# Nanobody variants against the response regulator SirA

The target is the response regulator SirA from Gammaproteobacteria, or possibly one domain of it: MPTFDKELDTSGLNCPMPVMKTKKMLQSLEAGQVLHLLATDVGTKSDIPALVNKTGDQIVETSEEGGKFHFYIRKAS

The starting binder is a 115-residue nanobody (VHH): QLQLVESGGGLVQAGGSMRLSCAASRNIGSSYMGWHRQAPGKQRELVAKIIYDSITYADSVKGRFTISRDNTKNTVYLQMNSLKVEDTAVYYCAAFDDFDDRLYWGQGTQVTVSS

This is the structural model for those sequences.
């Protein structure tokens, strides 16, 4: 798995809470830092791309493992 | 505190149309506004949402329902066409306030579709 600086586990949370908590966590990161997001809400597969498209941050990897969706998001400069 | 006021619910015959409105009491930004519904004995489910510029619908309402928003009025709308009995539920507006980072819910409005 890619390295990361912070982890946010939103397992069990439903729309819109995973994407909104992710937005807040990304605001606390410094440029270049990577957030590892875990989610169980299928909506995150569309919501997280919509979020990063707006914020300019970058999804650097995604996967599905252990019944969870995984996103690695790099904070933009 | 942010308040969300839903309106437009009521009784309608199957095949009919209805428009719901939800007005926020102040400017909340643009992160999230959406509609959820809960039928008796069921879990609350997403119906339609707007996240920034992205619109998503539940599969059960695609092609029949349309979500829109008017940012100058802090209002989100749900146009419901070709209504079915299974659309009967309490419909809740949900909105995320960008300024206090909190999710708010309306009180809910009953939509009843009769055959």
């Amino acid at each position: 798995m890619p390295t990361f600086d912070k982890e946010l586990d939103t397992s069990g949370l439903n729309c819109p809470m995973p994407v909104m908590k992710t937005k807040k966590m990304l605001q606390s990161l410094e440029a270049g830092q990577v957030l590892h997001l875990l989610a169980t809400d299928v909506g995150t597969k569309s919501d997280i791309p919509a979020l990063v498209n707006k914020t300019g941050d970058q999804i650097v990897e995604t996967s599905e493992e252990g019944g969870k969706f995984h996103f690695y998001i790099r904070k933009a400069s | 505190q942010l308040q969300l006021v839903e309106s437009g619910g009521g009784l309608v015959q199957a095949g009919g149309s209805m428009r719901l409105s939800c007005a926020a009491s102040r400017n909340i930004g643009s992160s999230y506004m959406g509609w959820h519904r809960q039928a008796p004995g069921k879990q609350r489910e997403l119906v339609a949402k707007i996240i920034y510029d992205s619109i998503t619908y539940a599969d059960s309402v695609k092609g029949r329902f349309t979500i829109s928003r008017d940012n100058t009025k802090n209002t989100v709308y749900l146009q419901m066409n070709s209504l079915k009995v299974e659309d009967t539920a309490v419909y809740y507006c949900a909105a995320f306030d960008d300024f206090d980072d909190r999710l708010y819910w309306g009180q809910g409005t009953q939509v009843t579709v009769s055959s």

The site is mostly helical. Target loop residues C15 and P16 adjoin nonpolar M17, V19 and M20, followed by K23, K24 and Q27. A second helical stretch contributes G43, S46, D47, A50, L51, K54 and T55.

Residues are numbered sequentially along each chain, not by an antibody scheme. Each variant is built on the best design so far, called the incumbent. All structures and outcomes are computed predictions, and no binding was measured.

## 1. Positions 54 and 56

The edits are S to Y at position 54 and T to D at position 56, both in CDR2. Binder S54 only grazes target A50, and T56 only grazes target S46. The pair seems to enhance predicted affinity, and the variant becomes the incumbent.

Y54 lies against target S46 and A50 and hydrogen bonds to S46, while D56 stays peripheral. Framework L46 gains contact with target C15, and binder Y52 leaves target L51. The larger ring plausibly covers helix surface that serine cannot reach, although neither edit is tested alone.

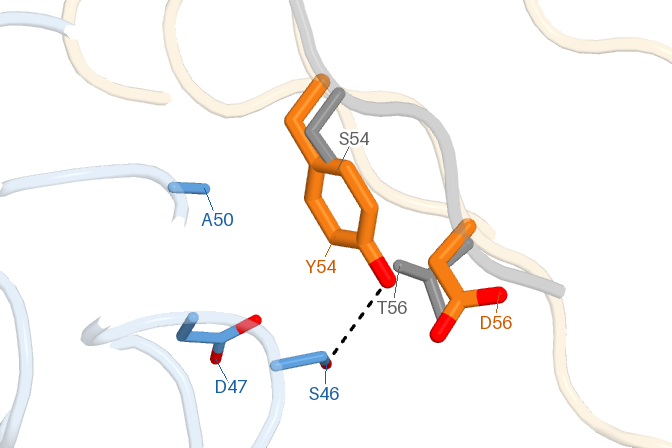
S to Y at position 54 and T to D at position 56, with old side chains gray, new ones orange, and target S46, D47 and A50 blue. These views use one predicted model apiece and draw its polar contacts as dashes; a bond that most other predictions lack is treated as absent in the text.

## 2. Positions 49 and 52

This variant combines K to N at position 49 with Y to F at position 52. In CDR2, K49 forms a salt bridge with target D47, and Y52 rests on target K54. The modelled interface is likely far worse than the incumbent's.

N49 merely brushes target C15, while F52 meets target M20, K23, L51 and K54. The bridge to D47 disappears, along with the binder's Y54 hydrogen bond and D98 salt bridge. Lost charge pairing is a likely cause.

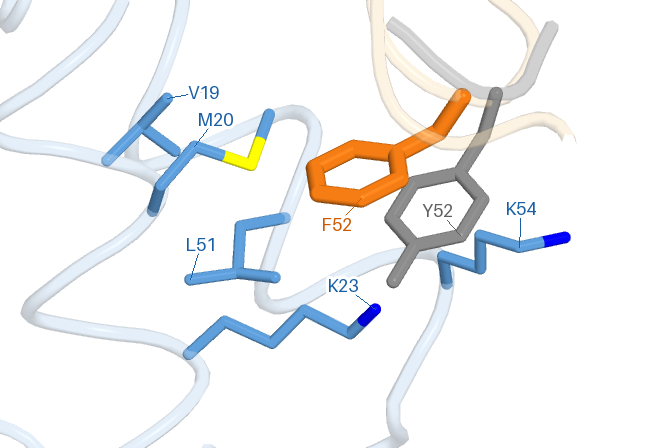
Y to F at position 52, with target V19, M20, K23, L51 and K54.

## 3. Positions 98 and 103

CDR3 receives D to F at position 98 and L to P at position 103. D98 pairs with the charge of target K23, and L103 covers target P16 and M17. According to the model, the edits likely diminish binding severely.

F98 lies against target K23 and makes a backbone hydrogen bond with it, but offers no opposite charge. P103 keeps the leucine's partners, while binder S31 and Y32 lose target M20. Either the missing salt bridge or a loop constrained by proline could be responsible.

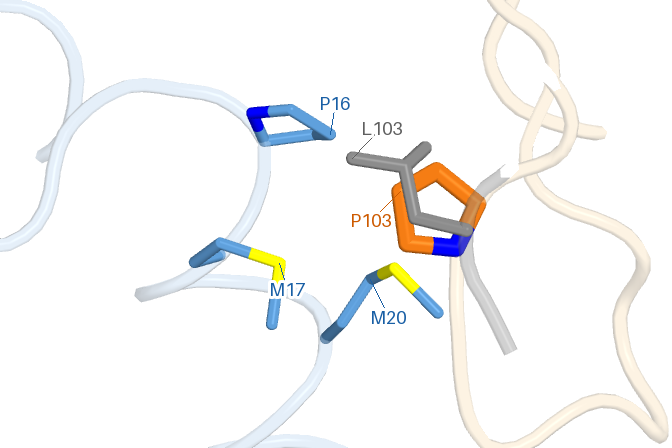
L to P at position 103, with target P16, M17 and M20.

## 4. Positions 56 and 98

The edits are D to E at position 56, which skims target S46, and D to I at position 98, which bridges to target K23. The prediction classes this variant as strongly affinity-reducing.

The longer E56 brings its negative charge near target D47, and I98 hardly reaches target K23. The variant probably suffers from adding a repulsion while removing an attraction, in unknown proportions.

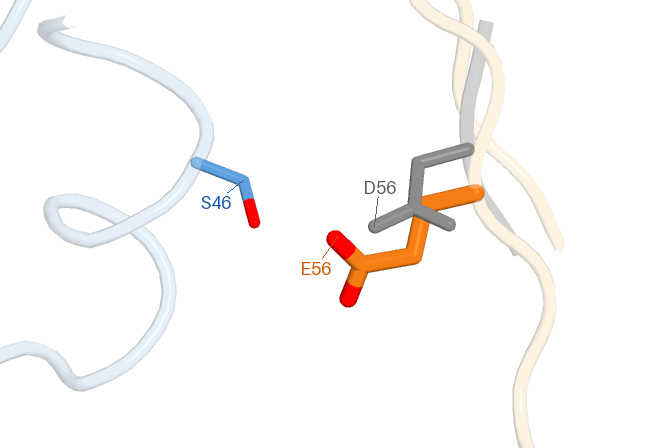
D to E at position 56, with target S46.

## 5. Positions 32 and 52

Here Y to P at position 32 accompanies Y to L at position 52. Y32, in CDR1, spans target C15, P16 and M20, and Y52 touches target K54. The computed result is probably a large loss in affinity.

The pose shifts. P32 keeps target P16 and M20, but both it and binder L46 lose C15. L52 meets target A50, L51 and K54, and binder Y54 redirects its hydrogen bonding to target D47. Proline may reshape CDR1, although either edit could move the binder.

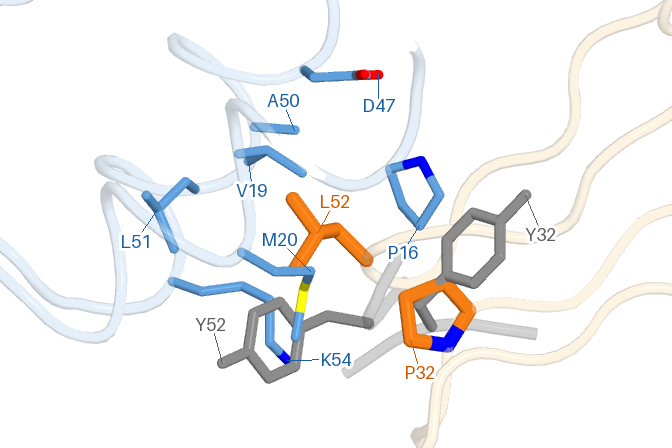
Y to L at position 52 and Y to P at position 32, with target P16, V19, M20, D47, A50, L51 and K54.

## 6. Positions 31 and 51

The edits are S to Y at position 31 and I to K at position 51. S31, in CDR1, contacts target M20 and hydrogen bonds to target K23, while I51, in CDR2, sits against target D47. Together they seem to diminish predicted affinity sharply.

The model cannot place this variant reliably, so no new contacts can be assigned. Two longer side chains may crowd a closely fitted region.

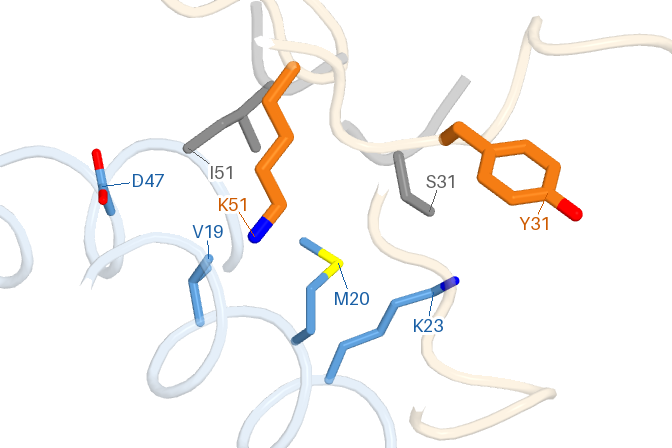
I to K at position 51 and S to Y at position 31, laid onto the incumbent's pose, with target V19, M20, K23 and D47.

## 7. Position 33

The single edit is M to E at position 33, a CDR1 residue with no consistent target contact. The modelled interface is likely better than the incumbent's, and E33 is carried forward with Y54 and D56.

E33 makes no lasting contact either, although binder S31 now packs against target K23 and Y52 regains target L51. The effect may be indirect, and the contacts do not establish a mechanism.

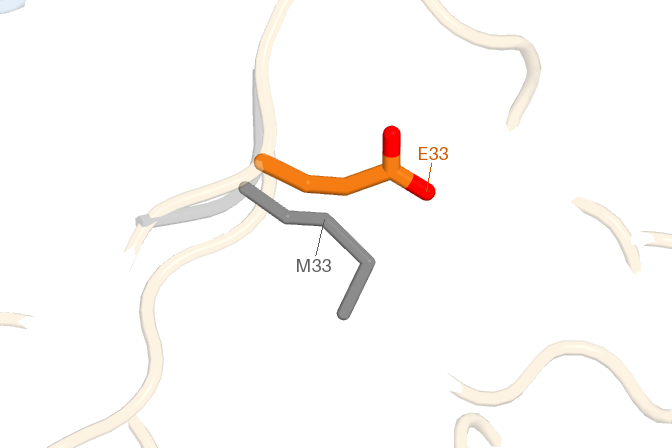
M to E at position 33, with no target residue near enough to draw.

## 8. Positions 32 and 101

This variant carries Y to F at position 32 and D to P at position 101. Y32 covers target C15, P16 and M20, while D101, in CDR3, lightly touches target K23, K24 and Q27. The model indicates that the pair likely diminishes binding.

F32 retains target C15 and P16 but not M20, and P101 has no steady partner. The cost could come from losing the tyrosine hydroxyl, stiffening CDR3 or removing an acid near the target lysines.

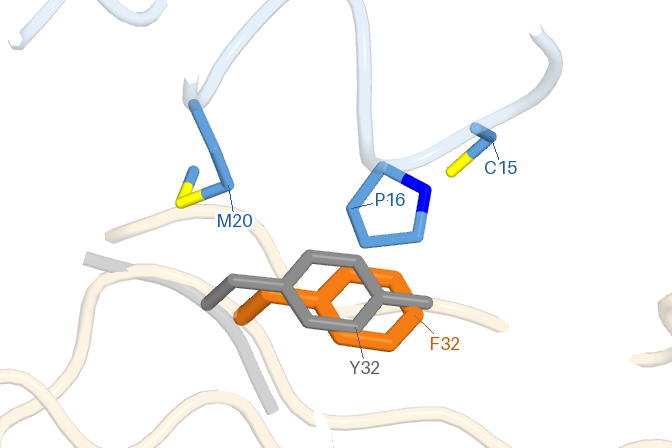
Y to F at position 32, with target C15, P16 and M20.

## 9. Position 52

Y to F at position 52 is now made alone. In the incumbent, Y52 lies against target L51 and K54. The edit is predicted to be roughly affinity-neutral, and the incumbent stays.

F52 additionally reaches target V19, M20 and A50, but binder Y32 loses target M20 and Y54 loses its hydrogen bond to target S46. These changes may cancel. The tolerance suggests that the edit at position 49 drove the loss in variant 2, although the backgrounds differ.

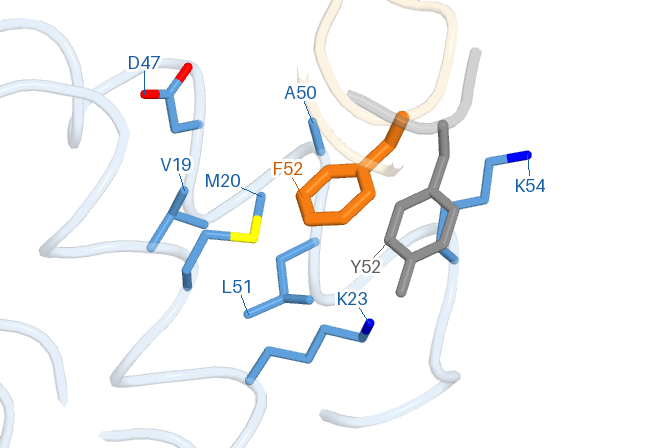
Y to F at position 52, with target V19, M20, K23, D47, A50, L51 and K54.

## 10. Position 53

The edit is D to Y at position 53, a CDR2 residue that forms a salt bridge with target K54. The prediction reads as a probable loss in affinity.

Y53 instead hydrogen bonds to target N53. A neutral hydrogen bond apparently does not replace the attraction between carboxylate and lysine.

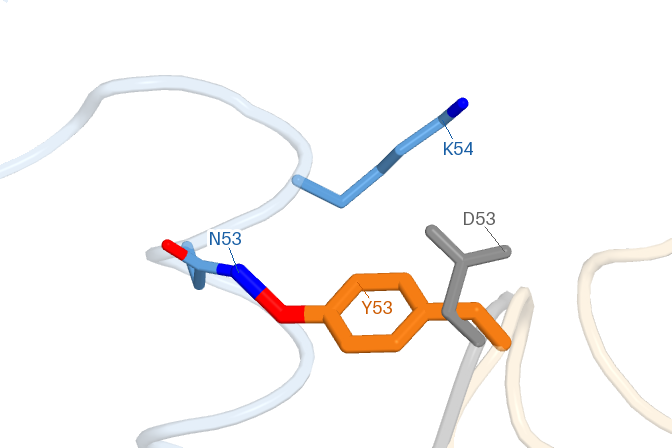
D to Y at position 53, with target N53 and K54.

## 11. Positions 32 and 103

Y to F at position 32 is paired with L to F at position 103. Y32 contacts target C15, P16 and M20, and L103 now contacts only P16. The combination seems to diminish modelled affinity greatly.

F32 loses target C15, and F103 gains no partner beyond P16. A rigid ring may fit poorly at position 103, but these modest contact changes do not explain so large a drop.

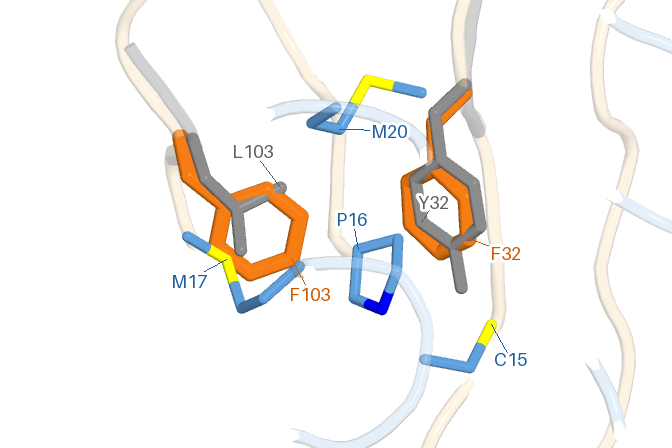
Y to F at position 32 and L to F at position 103, with target C15, P16, M17 and M20.

## 12. Position 31

S to Y at position 31 is made alone, replacing a serine that sits against target M20 and K23. The predicted interface is likely worse than the incumbent's.

Y31 keeps both partners, reaches target L51 and hydrogen bonds to the backbone of target V19. The added contacts bring no net benefit, perhaps because the ring is costly to accommodate. The loss is milder than in variant 6, suggesting that binder K51 contributed there.

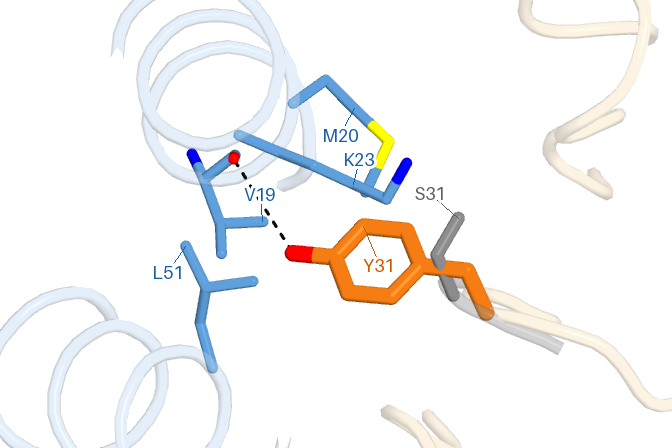
S to Y at position 31, with target V19, M20, K23 and L51.

## 13. Positions 32 and 96

The edits are Y to P at position 32 and F to Y at position 96. Y32 spans target C15, P16 and M20, and F96, in CDR3, also rests on M20. By the model's account, they likely diminish binding substantially.

Y96 touches target P16, M17 and M20. However, binder P32 and L46 lose target C15, and S31 no longer packs against target M20 or K23. The resemblance to variant 5 suggests that proline disturbs CDR1.

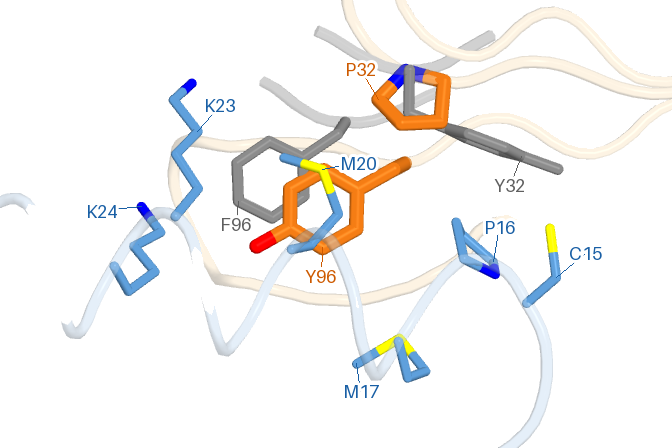
Y to P at position 32 and F to Y at position 96, with target C15, P16, M17, M20, K23 and K24.

## 14. Positions 31 and 103

This variant makes S to A at position 31 and L to V at position 103. S31 touches target M20 and K23, and L103 touches target P16. The prediction classes the pair as affinity-enhancing, and both edits enter the incumbent.

A31 keeps the serine's partners, and V103 contacts target P16, M17 and M20. Binder F96 gains target K23, while Y52 loses target L51. Compact nonpolar side chains may let the loops settle closer to the methionine patch, but the credit cannot be divided.

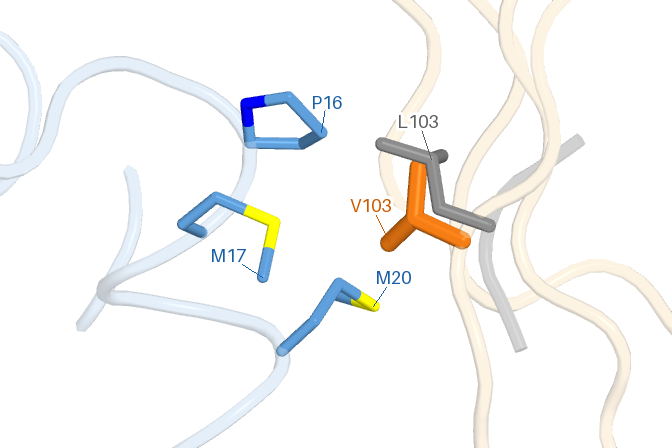
L to V at position 103, with target P16, M17 and M20.

## 15. Position 96

F to Y at position 96 is made alone, where F96 now lies against target M20, K23 and K24. The model suggests no real difference in affinity, and F96 is retained.

Y96 keeps target M20 and K23 but not K24, and its hydroxyl finds no evident partner. Either ring seems adequate, which points to binder P32 as the main liability in variant 13, albeit on an earlier incumbent.

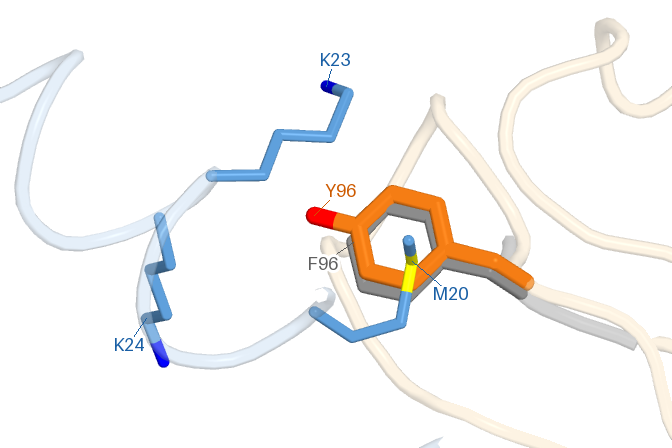
F to Y at position 96, with target M20, K23 and K24.

## 16. Positions 52 and 53

The edits are Y to E at position 52 and D to E at position 53. Both old residues engage target K54, Y52 by packing and D53 by a salt bridge. The pair seems to diminish predicted affinity markedly.

E52 still touches target K54 and bridges to target K23, and binder D101 bridges to target K24. Yet E53 scarcely contacts K54, and binder A31, L46 and F96 each lose some packing. The new charge pairs apparently cannot compensate for the original bridge and close fit.

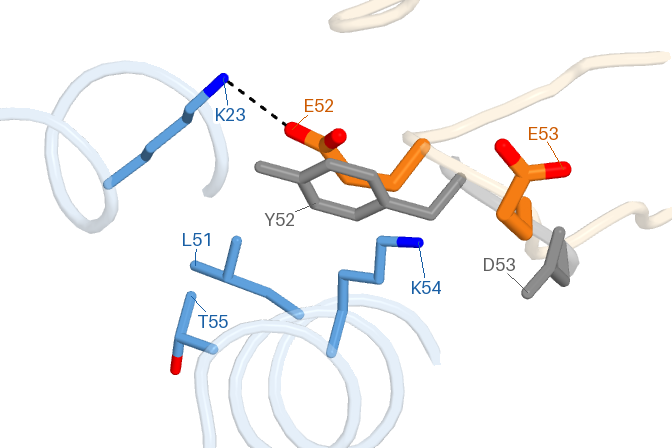
Y to E at position 52 and D to E at position 53, with target K23, L51, K54 and T55.

## 17. Positions 31 and 55

The edits are A to P at position 31 and I to T at position 55. A31 rests on target M20 and K23, while I55, in CDR2, has no persistent target contact. The computed interface is likely far worse than the incumbent's.

P31 keeps only target M20, and T55 remains unengaged. Binder Y32, F96 and V103 lose target M20, K23 and M17, respectively, although D101 gains a bridge to target K24. Proline may again distort CDR1, but an indirect effect of T55 cannot be excluded.

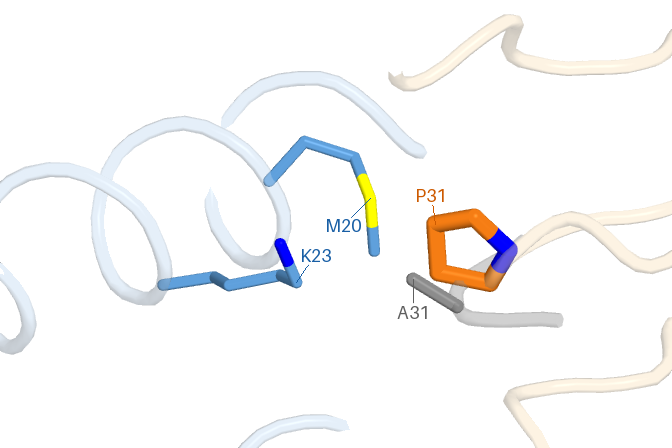
A to P at position 31, with target M20 and K23.

## The resulting design

Variant 14 is the best overall and is predicted to bind far better than the start. It carries the new residues A31, E33, Y54, D56 and V103.

Its sequence is: QLQLVESGGGLVQAGGSMRLSCAASRNIGSAYEGWHRQAPGKQRELVAKIIYDYIDYADSVKGRFTISRDNTKNTVYLQMNSLKVEDTAVYYCAAFDDFDDRVYWGQGTQVTVSS

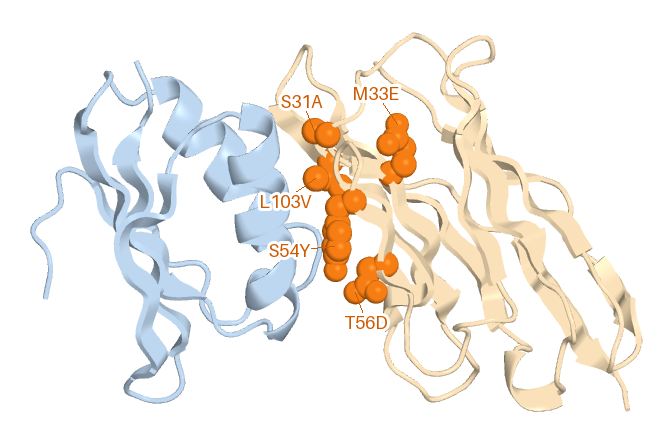
The whole final complex, with the target pale blue, the binder pale orange, and side chains that differ from the start as orange spheres.

The predictions favor close packing over target C15, P16, M17 and M20. The binder supplies it with a small residue at 31, tyrosine at 32, framework L46, either phenylalanine or tyrosine at 96, and a compact aliphatic residue at 103. Along the other helix, they favor I51, an aromatic ring at 52, and tyrosine at 54 against target S46 and A50.

Matched charges surround this packing: binder K49 with target D47, binder D53 with target K54, and binder D98 with target K23. Binder D101 also contacts target K24, and glutamate is favored at 33 without a direct contact.

The predictions disfavor tyrosine at 31 or 53. On the less certain evidence of paired edits, they also argue against proline in the contacting loops, phenylalanine at 32 or 103, lysine at 51, glutamate at 52, 53 or 56, and removing the charge at 49 or 98.